Scientist: Our target is a DUF2922 domain-containing protein from Thermoanaerobacteraceae, or possibly one domain of it. The site spans a strand, a helix and their adjoining loops.

The target sequence: MAVQLQMNFKNKLGSNFRINVDNALETLTDDQVKTAMETIISKNIFDTSGGELVEAVSASLVSTTEKEFAVK

The starting nanobody: QVQLVESGGGLVQPGGSLRLSCAASGSIFDVIVSGWYRQAPGKQRELVAHITALGSTDYADSVKGRFTISRDNAKNTVYLQMNSLKPEDTAVYYCNELYVPRYYRGSPSVSGYYSWGQGTQVTVSS

The predicted pose of the binder on its target:
Amino acid sequence: MAVQLQMNFKNKLGSNFRINVDNALETLTDDQVKTAMETIISKNIFDTSGGELVEAVSASLVSTTEKEFAVK
Amino acid sequence: QVQLVESGGGLVQPGGSLRLSCAASGSIFDVIVSGWYRQAPGKQRELVAHITALGSTDYADSVKGRFTISRDNAKNTVYLQMNSLKPEDTAVYYCNELYVPRYYRGSPSVSGYYSWGQGTQVTVSS
Repeated sequence: MAVQLQMNFKNKLGSNFRINVDNALETLTDDQVKTAMETIISKNIFDTSGGELVEAVSASLVSTTEKEFAVK
Repeated sequence: QVQLVESGGGLVQPGGSLRLSCAASGSIFDVIVSGWYRQAPGKQRELVAHITALGSTDYADSVKGRFTISRDNAKNTVYLQMNSLKPEDTAVYYCNELYVPRYYRGSPSVSGYYSWGQGTQVTVSS
């Protein structure tokens, strides 16, 4: 099952910016995710249209399941 | 995607030492966190140690004082020095790294990924 970590940030102008991360473990802890988000902010590697990322807002793990329909 | 290859596993007696290496190929993404995980038969994969791109480290309680994680950014290689090995340390050890793209071009989001190695077996047995 594919598991995606979605991390939401706020940029300098207050707009949202999301980083979606594939191949995440379902067993990620709050501290592991917080550490990753703080590291991303501190490295200051994104120059979004509203400036740099300044705040970690939220994060979630998202899993997707598929139902295949017979259409032939 | 960046490929990770572990090496340095093997059979060792209790009290022995091993040094695991994890080499990354390709570098178009920024590394945010590098880690070592392990999985014993019938158990979930568990975090052993991680190191952030800023050098901060953390360890599972079961390995504190015995294991040391480090990263050589010039070689794109993360290491796990394992000392005072115990039979309970027997597992397949996996490295991973969290990668994110470096820049933004008008999108409100970007995509990154964890890359995982294939694993290296560590066996601690008398």

Colleague: All structures and binding changes here are computed from predicted interfaces, not measured. Numbering is sequential along each chain, with no antibody scheme. Each mutant edits the incumbent, the best nanobody so far.

Scientist: Start with L98D, P108T and S111T in CDR3. Leu98 rests on target Val21, Pro108 pairs backbones with target Arg18, and Ser111 grazes target Asn20. In which direction do they push binding?

Colleague: Steeply downward, by prediction, so the starting design stays. No reliable pose emerges. Placing a charge against hydrophobic target Val21 is a plausible cause.

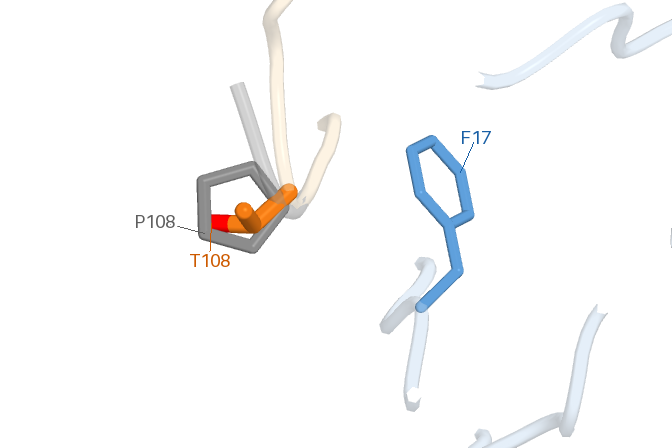
P108T near target Phe17, with the old side chain gray, the new one orange and the target blue. Only one of the repeated predictions is pictured each time, with dashes for its possible hydrogen bonds; the text goes by what most predictions agree on, which may be fewer bonds.

Scientist: Take L54F, S111T and Y114F. Leu54 contacts target Ser42 and Lys43, and Ser111 grazes Asn20. Tyr114 covers target Val21, Asn23 and Ala24, its backbone bonding to Asp22 and Asn23. Can this mutant out-bind the incumbent?

Colleague: Yes, it is predicted to, and all three edits carry forward. Phe54 adds target Thr39, Thr111 settles against target Asn20, and Phe114 keeps the tyrosine's contacts. Fuller packing on helix and strand may explain the gain.

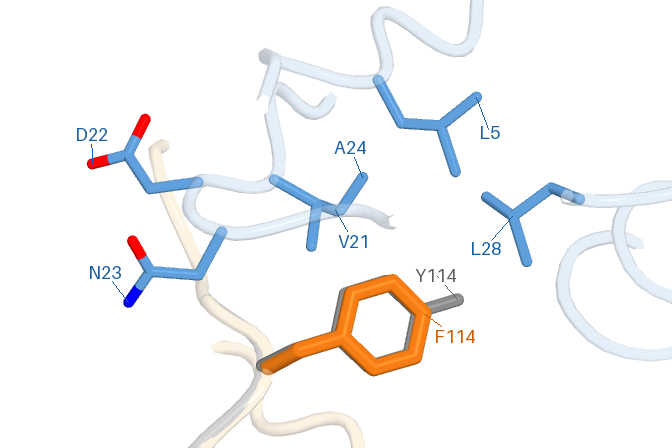
Y114F among target Val21, Asp22, Asn23 and Ala24.

Scientist: Now Y103P, S109Y and T111S. Tyr103 skims target Phe46, while Ser109 and Thr111 lie against target Arg18 and Asn20. Would this be a stronger or weaker candidate?

Colleague: Weaker, the model suggests. Pro103 meets target Phe17 and Phe46, and Tyr109 keeps target Arg18, but Ser111 hardly reaches target Asn20. Losing threonine's methyl group may contribute.

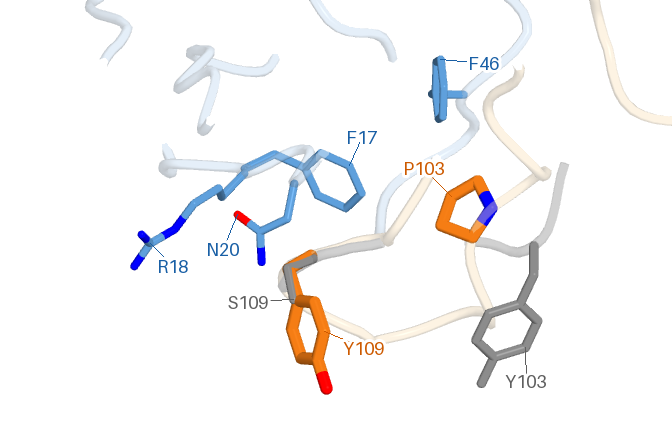
S109Y and Y103P near target Phe17, Arg18 and Phe46.

Scientist: Consider V31L, A53V and D58K. Val31 brushes target Lys43, Ala53 leans on it, and Asp58 has no steady partner. Which way does binding move?

Colleague: Upward, as modelled, making this the incumbent. Lys58 forms a salt bridge with target Asp31, and Leu31's backbone bonds to target Lys43, which Val53 still touches. Binder Ile32 and Val33 lose some helix contacts. Turning a negative charge positive near an aspartate probably helps, though that edit isn't isolated.

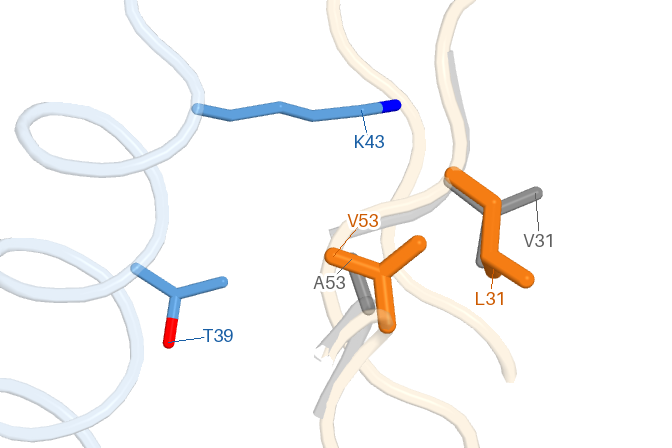
A53V and V31L beside target Thr39 and Lys43.

Scientist: What about L98N, V110P and T111P? Leu98 and Thr111 touch target Val21 and Asn20. Val110 sits among target Phe17, Ile19 and Phe46, pairing backbones with Arg18 and Asn20. Can this beat the incumbent?

Colleague: No, predicted binding falls far short, with no dependable pose. Proline lacks an amide hydrogen, and two consecutive ones may distort the paired strand while Asn98 removes hydrophobic contact. The effects can't be separated.

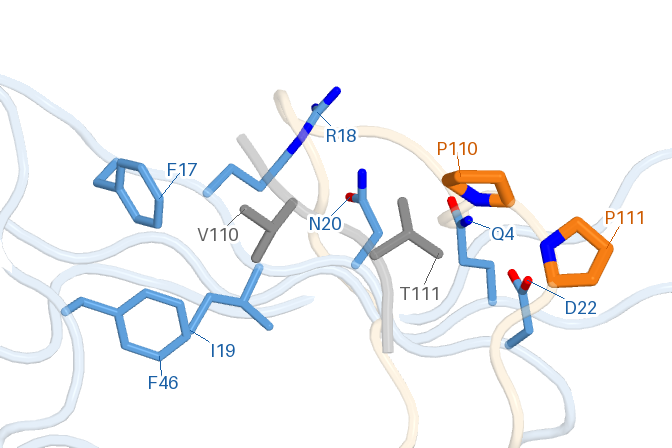
V110P and T111P, overlaid on the incumbent's pose, near target Arg18, Ile19 and Asn20.

Scientist: Take Y104M, S107G and V110I. Tyr104 and Ser107 lightly touch target Asp47 and Phe17, and Val110 holds the target strand. A stronger or weaker candidate?

Colleague: Weaker, by prediction. Ile110 keeps valine's contacts, Gly107 stays peripheral, and Met104 has no steady partner. Binder Asp30 loses a salt bridge to target Lys43, but other contacts appear, so the cause is unclear.

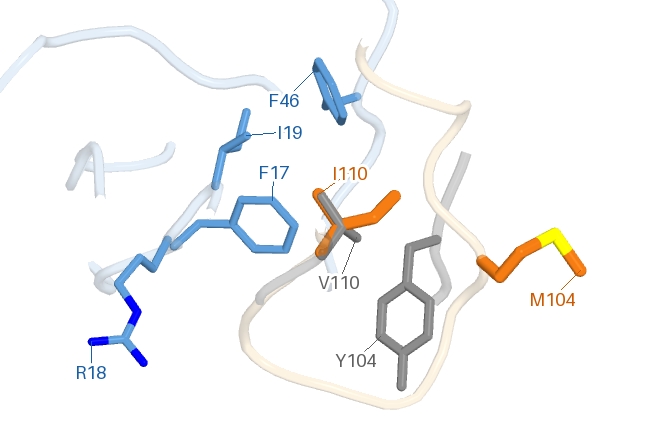
V110I and Y104M with target Phe17, Ile19 and Phe46.

Scientist: Now L31E, V110A and T111Y. Leu31's backbone bonds to target Lys43, Val110 contacts target Phe17, Ile19 and Phe46, and Thr111 meets target Asn20. Where do these push binding?

Colleague: Downward, in the model. Glu31 and Tyr111 preserve those contacts, but Ala110 loses target Ile19, and binder Phe114 loses target Leu28. Thinner hydrophobic packing, with little to replace it, may be responsible.

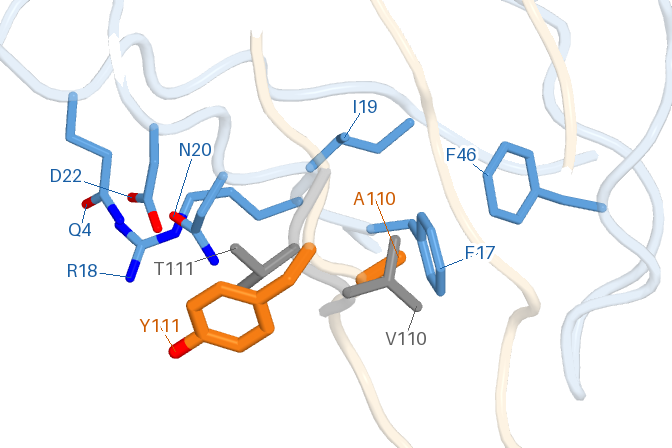
V110A and T111Y near target Phe17, Ile19 and Asn20.

Scientist: Consider K58R, Y113T and F114P. Lys58 bridges to target Asp31, Tyr113 grazes target Val21 and Asp22, and Phe114 pairs backbones with that Asp22 while covering its neighbours. Can this mutant out-bind the incumbent?

Colleague: No, it is computed to fall far short, and its placement is uncertain. Pro114 removes both an aromatic ring and a backbone hydrogen-bond donor, which could release this end of CDR3.

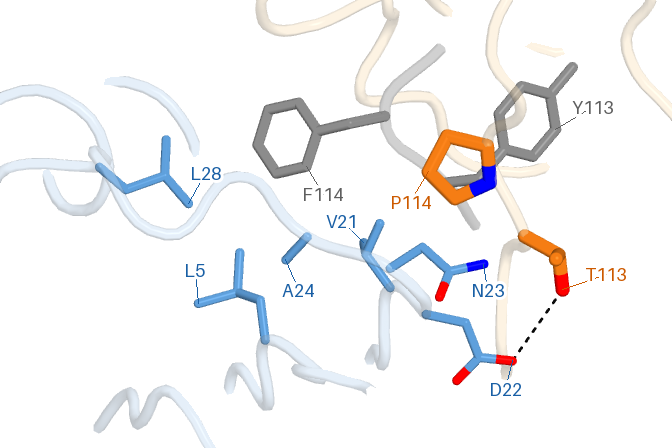
F114P and Y113T beside target Val21, Asp22, Asn23 and Leu28.

Scientist: What of P101F, S107W and V110Y? Pro101 skims target Ile45 and Phe46, Ser107 skims target Phe17, and Val110 nestles against both phenylalanines and Ile19. Stronger or weaker?

Colleague: Much weaker, the prediction says, with no convincing pose. Three bulky aromatics may simply crowd the space between CDR3 and the target.

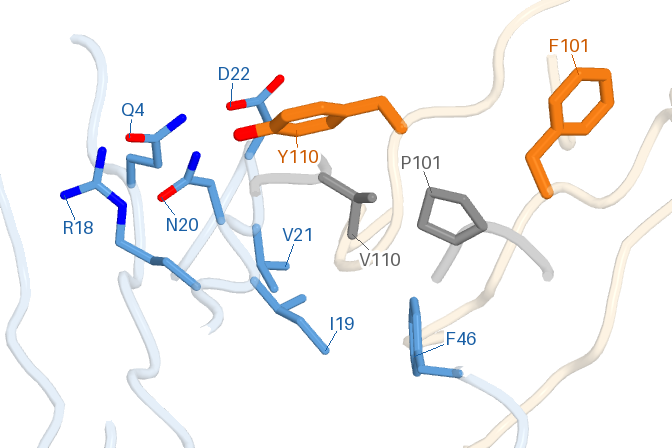
V110Y and P101F, overlaid on the incumbent's pose, near target Ile19, Asn20 and Phe46.

Scientist: Take L31E, T111Q and G112H. Leu31 bonds to target Lys43, Thr111 touches target Asn20, and Gly112 pairs backbones with target Asn20 and Asp22. In which direction does binding go?

Colleague: Sharply downward, as computed, and no pose is trustworthy. Glycine, having no side chain, may permit a close approach between strands that histidine obstructs.

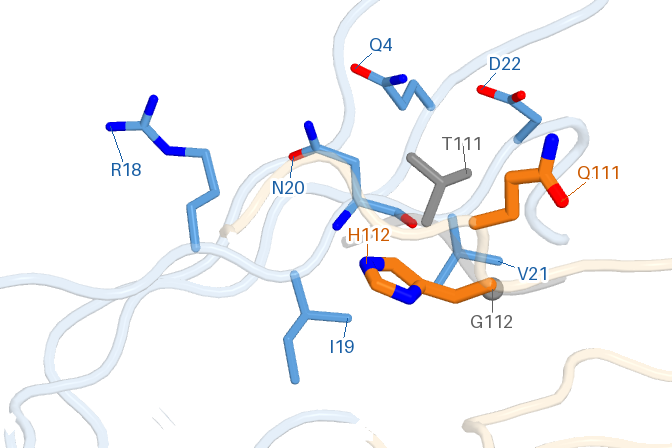
G112H and T111Q along target Asn20, Val21 and Asp22.

Scientist: Now V100A, S107V and G112R. Val100 contacts target Phe46, Ser107 brushes target Phe17, and Gly112 pairs with the target strand. Can this overtake the incumbent?

Colleague: No, predicted binding is far weaker, without a settled pose. A side chain at 112 is again suspect, although Ala100 also offers less hydrophobic surface.

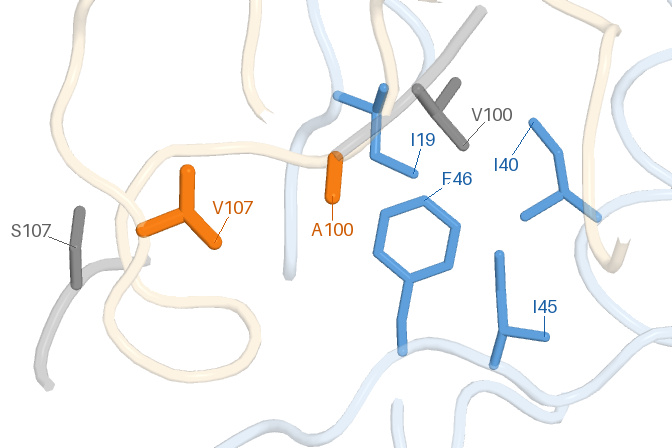
V100A and S107V with target Ile19, Ile40, Ile45 and Phe46.

Scientist: Consider H50R, Y104K and V110P. His50 rests on target Thr35, and Tyr104 grazes target Asp47. Val110 has its hydrophobic contacts and backbone bonds to target Arg18 and Asn20. A stronger or weaker candidate?

Colleague: Stronger, the model suggests, and it becomes the incumbent. Arg50 hydrogen-bonds to target Thr35, while Lys104 remains marginal. Pro110 keeps only target Phe46, and binder Pro108 and Ser109 release target Arg18. However, binder Tyr103 now lies against target Phe17 and Phe46 and pairs backbones with Ile45. CDR3 apparently trades part of the strand for a hold on the target loop, so proline at 110 is acceptable in this company.

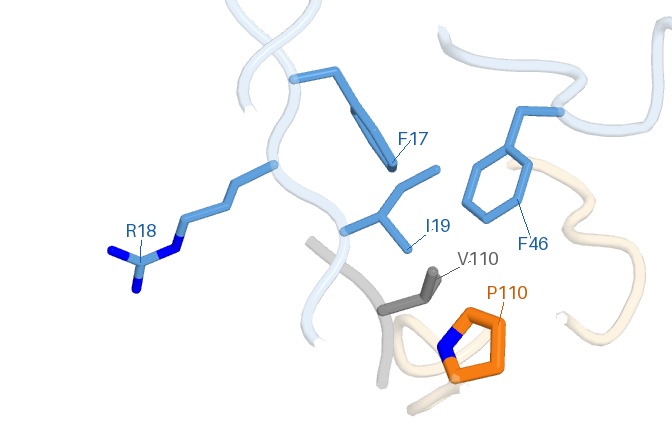
V110P beside target Phe17, Arg18, Ile19 and Phe46.

Scientist: What about D30Y, Y103S and K104I? Asp30 and Lys104 just reach target Lys43 and Asp47. Tyr103 contacts target Phe17, Phe46, Asp47 and Thr48, with backbone bonds to Ile45 and Asp47. Which way is binding pushed?

Colleague: Far downward, by prediction, leaving no reliable pose. Losing the Tyr103 ring seems the likeliest cause, since the other two positions make so little contact.

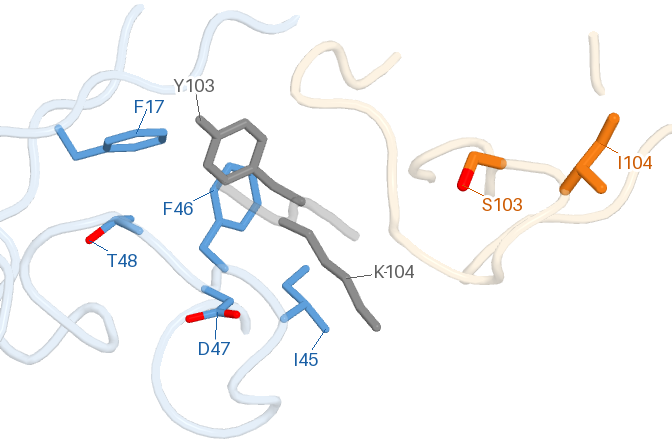
Y103S and K104I, overlaid on the incumbent's pose, near target Phe17, Phe46 and Asp47.

Scientist: Take F54R, R105K and Y113V. Phe54 covers target Thr39, Ser42 and Lys43. Arg105 makes a salt bridge and backbone bond with target Asp47 and touches Thr48 and Ser49. Tyr113 skims target Val21 and Asp22. Can this out-bind the incumbent?

Colleague: No, it falls short in the model. Arg54 keeps only target Ser42 and Lys105 only target Thr48, though Val113 gains target Asn23. Binder Tyr103 loses its backbone bonds too. Lysine keeps the charge without the bridge, so arginine's shape may matter.

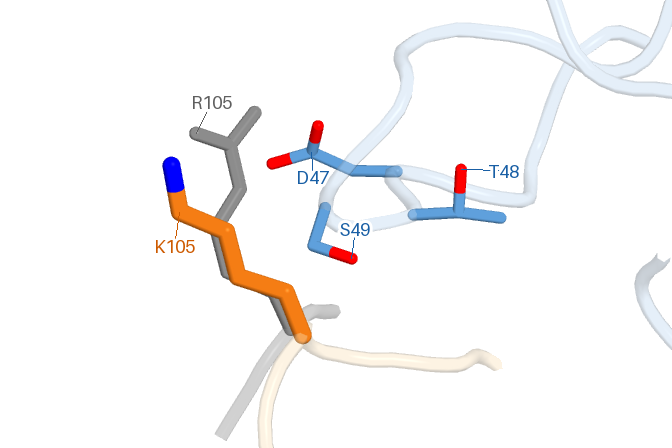
R105K beside target Asp47, Thr48 and Ser49.

Scientist: Now V100W, R102M and R105N. Val100 meets target Ile40, Ile45 and Phe46, Arg102 leans on target Ile45, and Arg105 holds target Asp47 through Ser49. Stronger or weaker?

Colleague: Much weaker, as predicted. Trp100 adds target Ile19 and Val21, but Met102 and Asn105 have no steady partners, and binder Tyr103 loses target Phe17 and its bond to Ile45. Extra hydrophobic contact apparently cannot repay a loosened hold on the target loop.

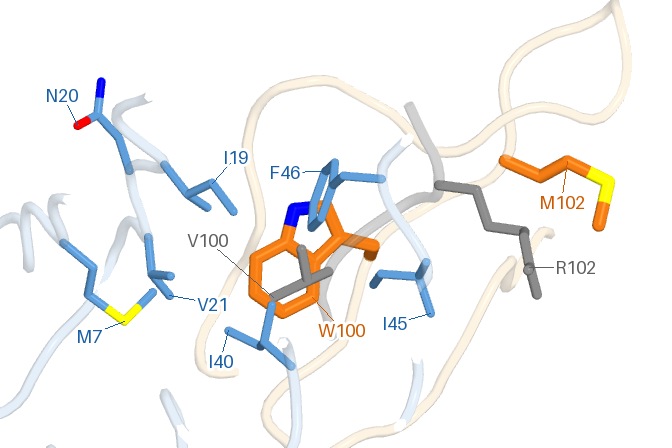
V100W and R102M near target Ile19, Val21, Ile45 and Phe46.

Scientist: Consider Y103D, G112S and Y113V. Tyr103 lies on target Phe17 and Phe46, Gly112 pairs with target Asn20 and Asp22, and Tyr113 grazes that strand. Where does binding go?

Colleague: Steeply downward, in the computation, with no clear pose. A charge beside phenylalanines and a side chain replacing glycine could disturb both CDR3 anchors at once.

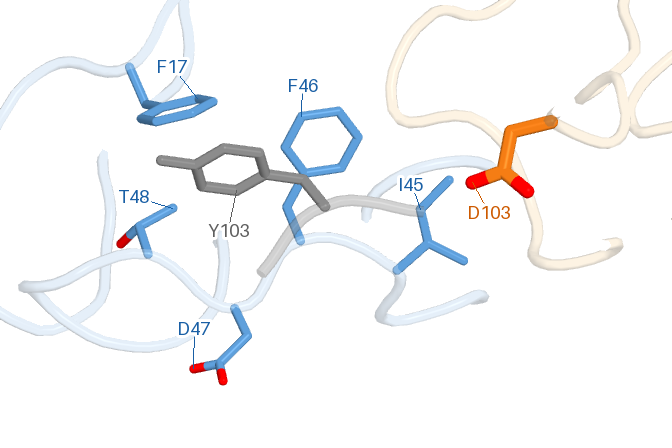
Y103D, overlaid on the incumbent's pose, near target Phe17, Phe46 and Asp47.

Scientist: What of F54L, Y103P and T111S? Phe54 sits on the target helix, Tyr103 spans target Phe17 and Ile45 through Thr48, and Thr111 touches target Asn20. Can this beat the incumbent?

Colleague: No, it is expected to fall short. Leu54 loses target Lys43, while Ser111 keeps target Asn20 and bonds to Gln4. Pro103 retains only target Phe46, and binder Arg105 loses its backbone bond to target Asp47. Proline probably interrupts pairing along that loop.

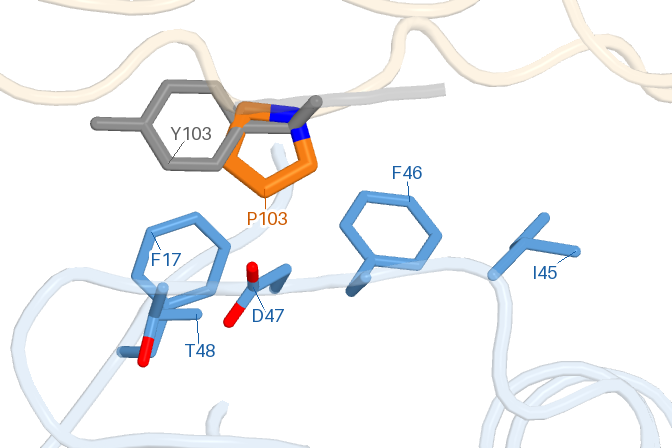
Y103P beside target Phe17, Ile45, Phe46 and Asp47.

Scientist: Take R102K, T111G and G112E. Arg102 contacts target Ile45, Thr111 contacts target Asn20, and Gly112 bonds to target Asn20 and Asp22. A stronger or weaker candidate?

Colleague: Far weaker, by prediction, and the pose is unresolved. Every mutant replacing Gly112 fares this way, whatever the charge, which suggests a lack of room, though other edits always accompany it.

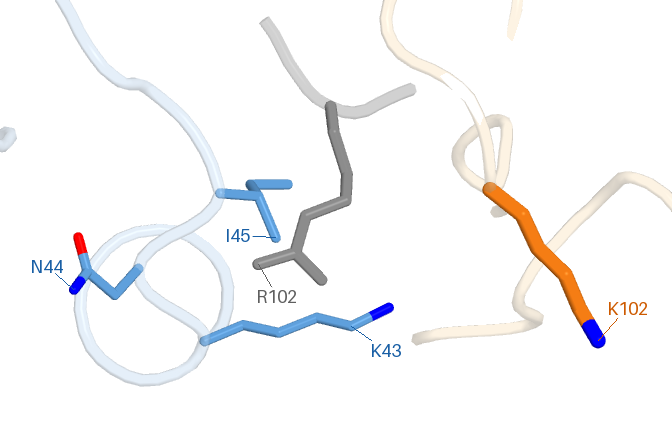
R102K, overlaid on the incumbent's pose, near target Lys43, Asn44 and Ile45.

Scientist: Now R50L, F54Q and R105Y. Arg50 bonds to target Thr35, Phe54 covers target Thr39, Ser42 and Lys43, and Arg105 bridges to target Asp47. In which direction do they push binding?

Colleague: Nowhere; predicted binding stays about level, and the incumbent remains. Leu50 only brushes target Gln32 and Thr35, and Gln54 hydrogen-bonds to target Ser42. Tyr105 loses the salt bridge but keeps the backbone bond and lies along target Asp47, Thr48 and Ser49. That fit may matter more than charge.

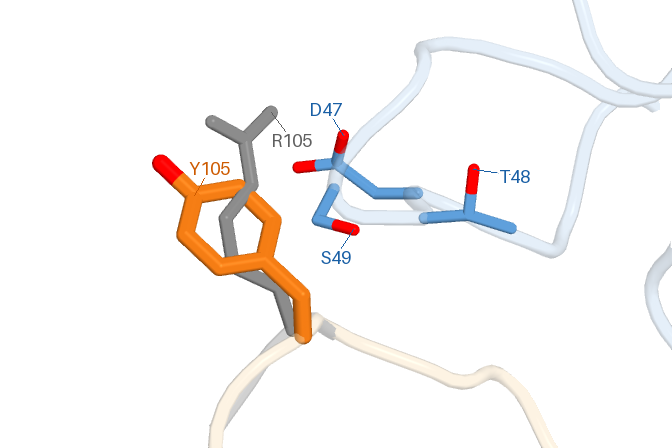
R105Y beside target Asp47, Thr48 and Ser49.

Scientist: Which design is best overall?

Colleague: The one carrying V31L, H50R, A53V, L54F, D58K, Y104K, V110P, S111T and Y114F. It is predicted to bind far better than the start, with a confidently modelled interface.

Its sequence: QVQLVESGGGLVQPGGSLRLSCAASGSIFDLIVSGWYRQAPGKQRELVARITVFGSTKYADSVKGRFTISRDNAKNTVYLQMNSLKPEDTAVYYCNELYVPRYKRGSPSPTGYFSWGQGTQVTVSS

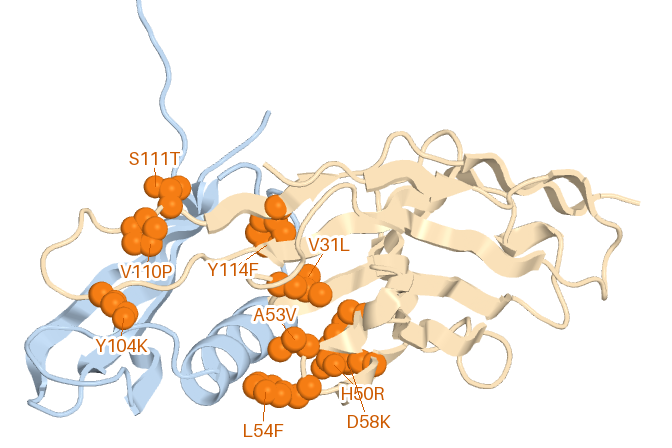
The final complex, with the target pale blue, the binder pale orange and side chains that differ from the start as orange spheres.

Scientist: What does this target want from a binder?

Colleague: The predictions favor a CDR3 anchored at two places. Along the target strand, they favor glycine at 112 pairing with target Asn20 and Asp22, an aromatic at 114, and hydrophobic Leu98 against target Val21. At the target loop, they favor compact, hydrophobic Val100, Tyr103 against target Phe17 and Phe46, and a large residue at 105, arginine or tyrosine, that preserves backbone pairing with target Asp47.

On the helix, they favor Lys58 opposite target Asp31, with either packing or hydrogen bonding from binder positions 50 and 54. They disfavor replacing Gly112, proline at 103 or 114, small or acidic residues at 103, and polar residues at 98. Since the edits come in groups, each preference is an inference, but the recurring theme is to keep backbone pairing with the target unless new pairing replaces it.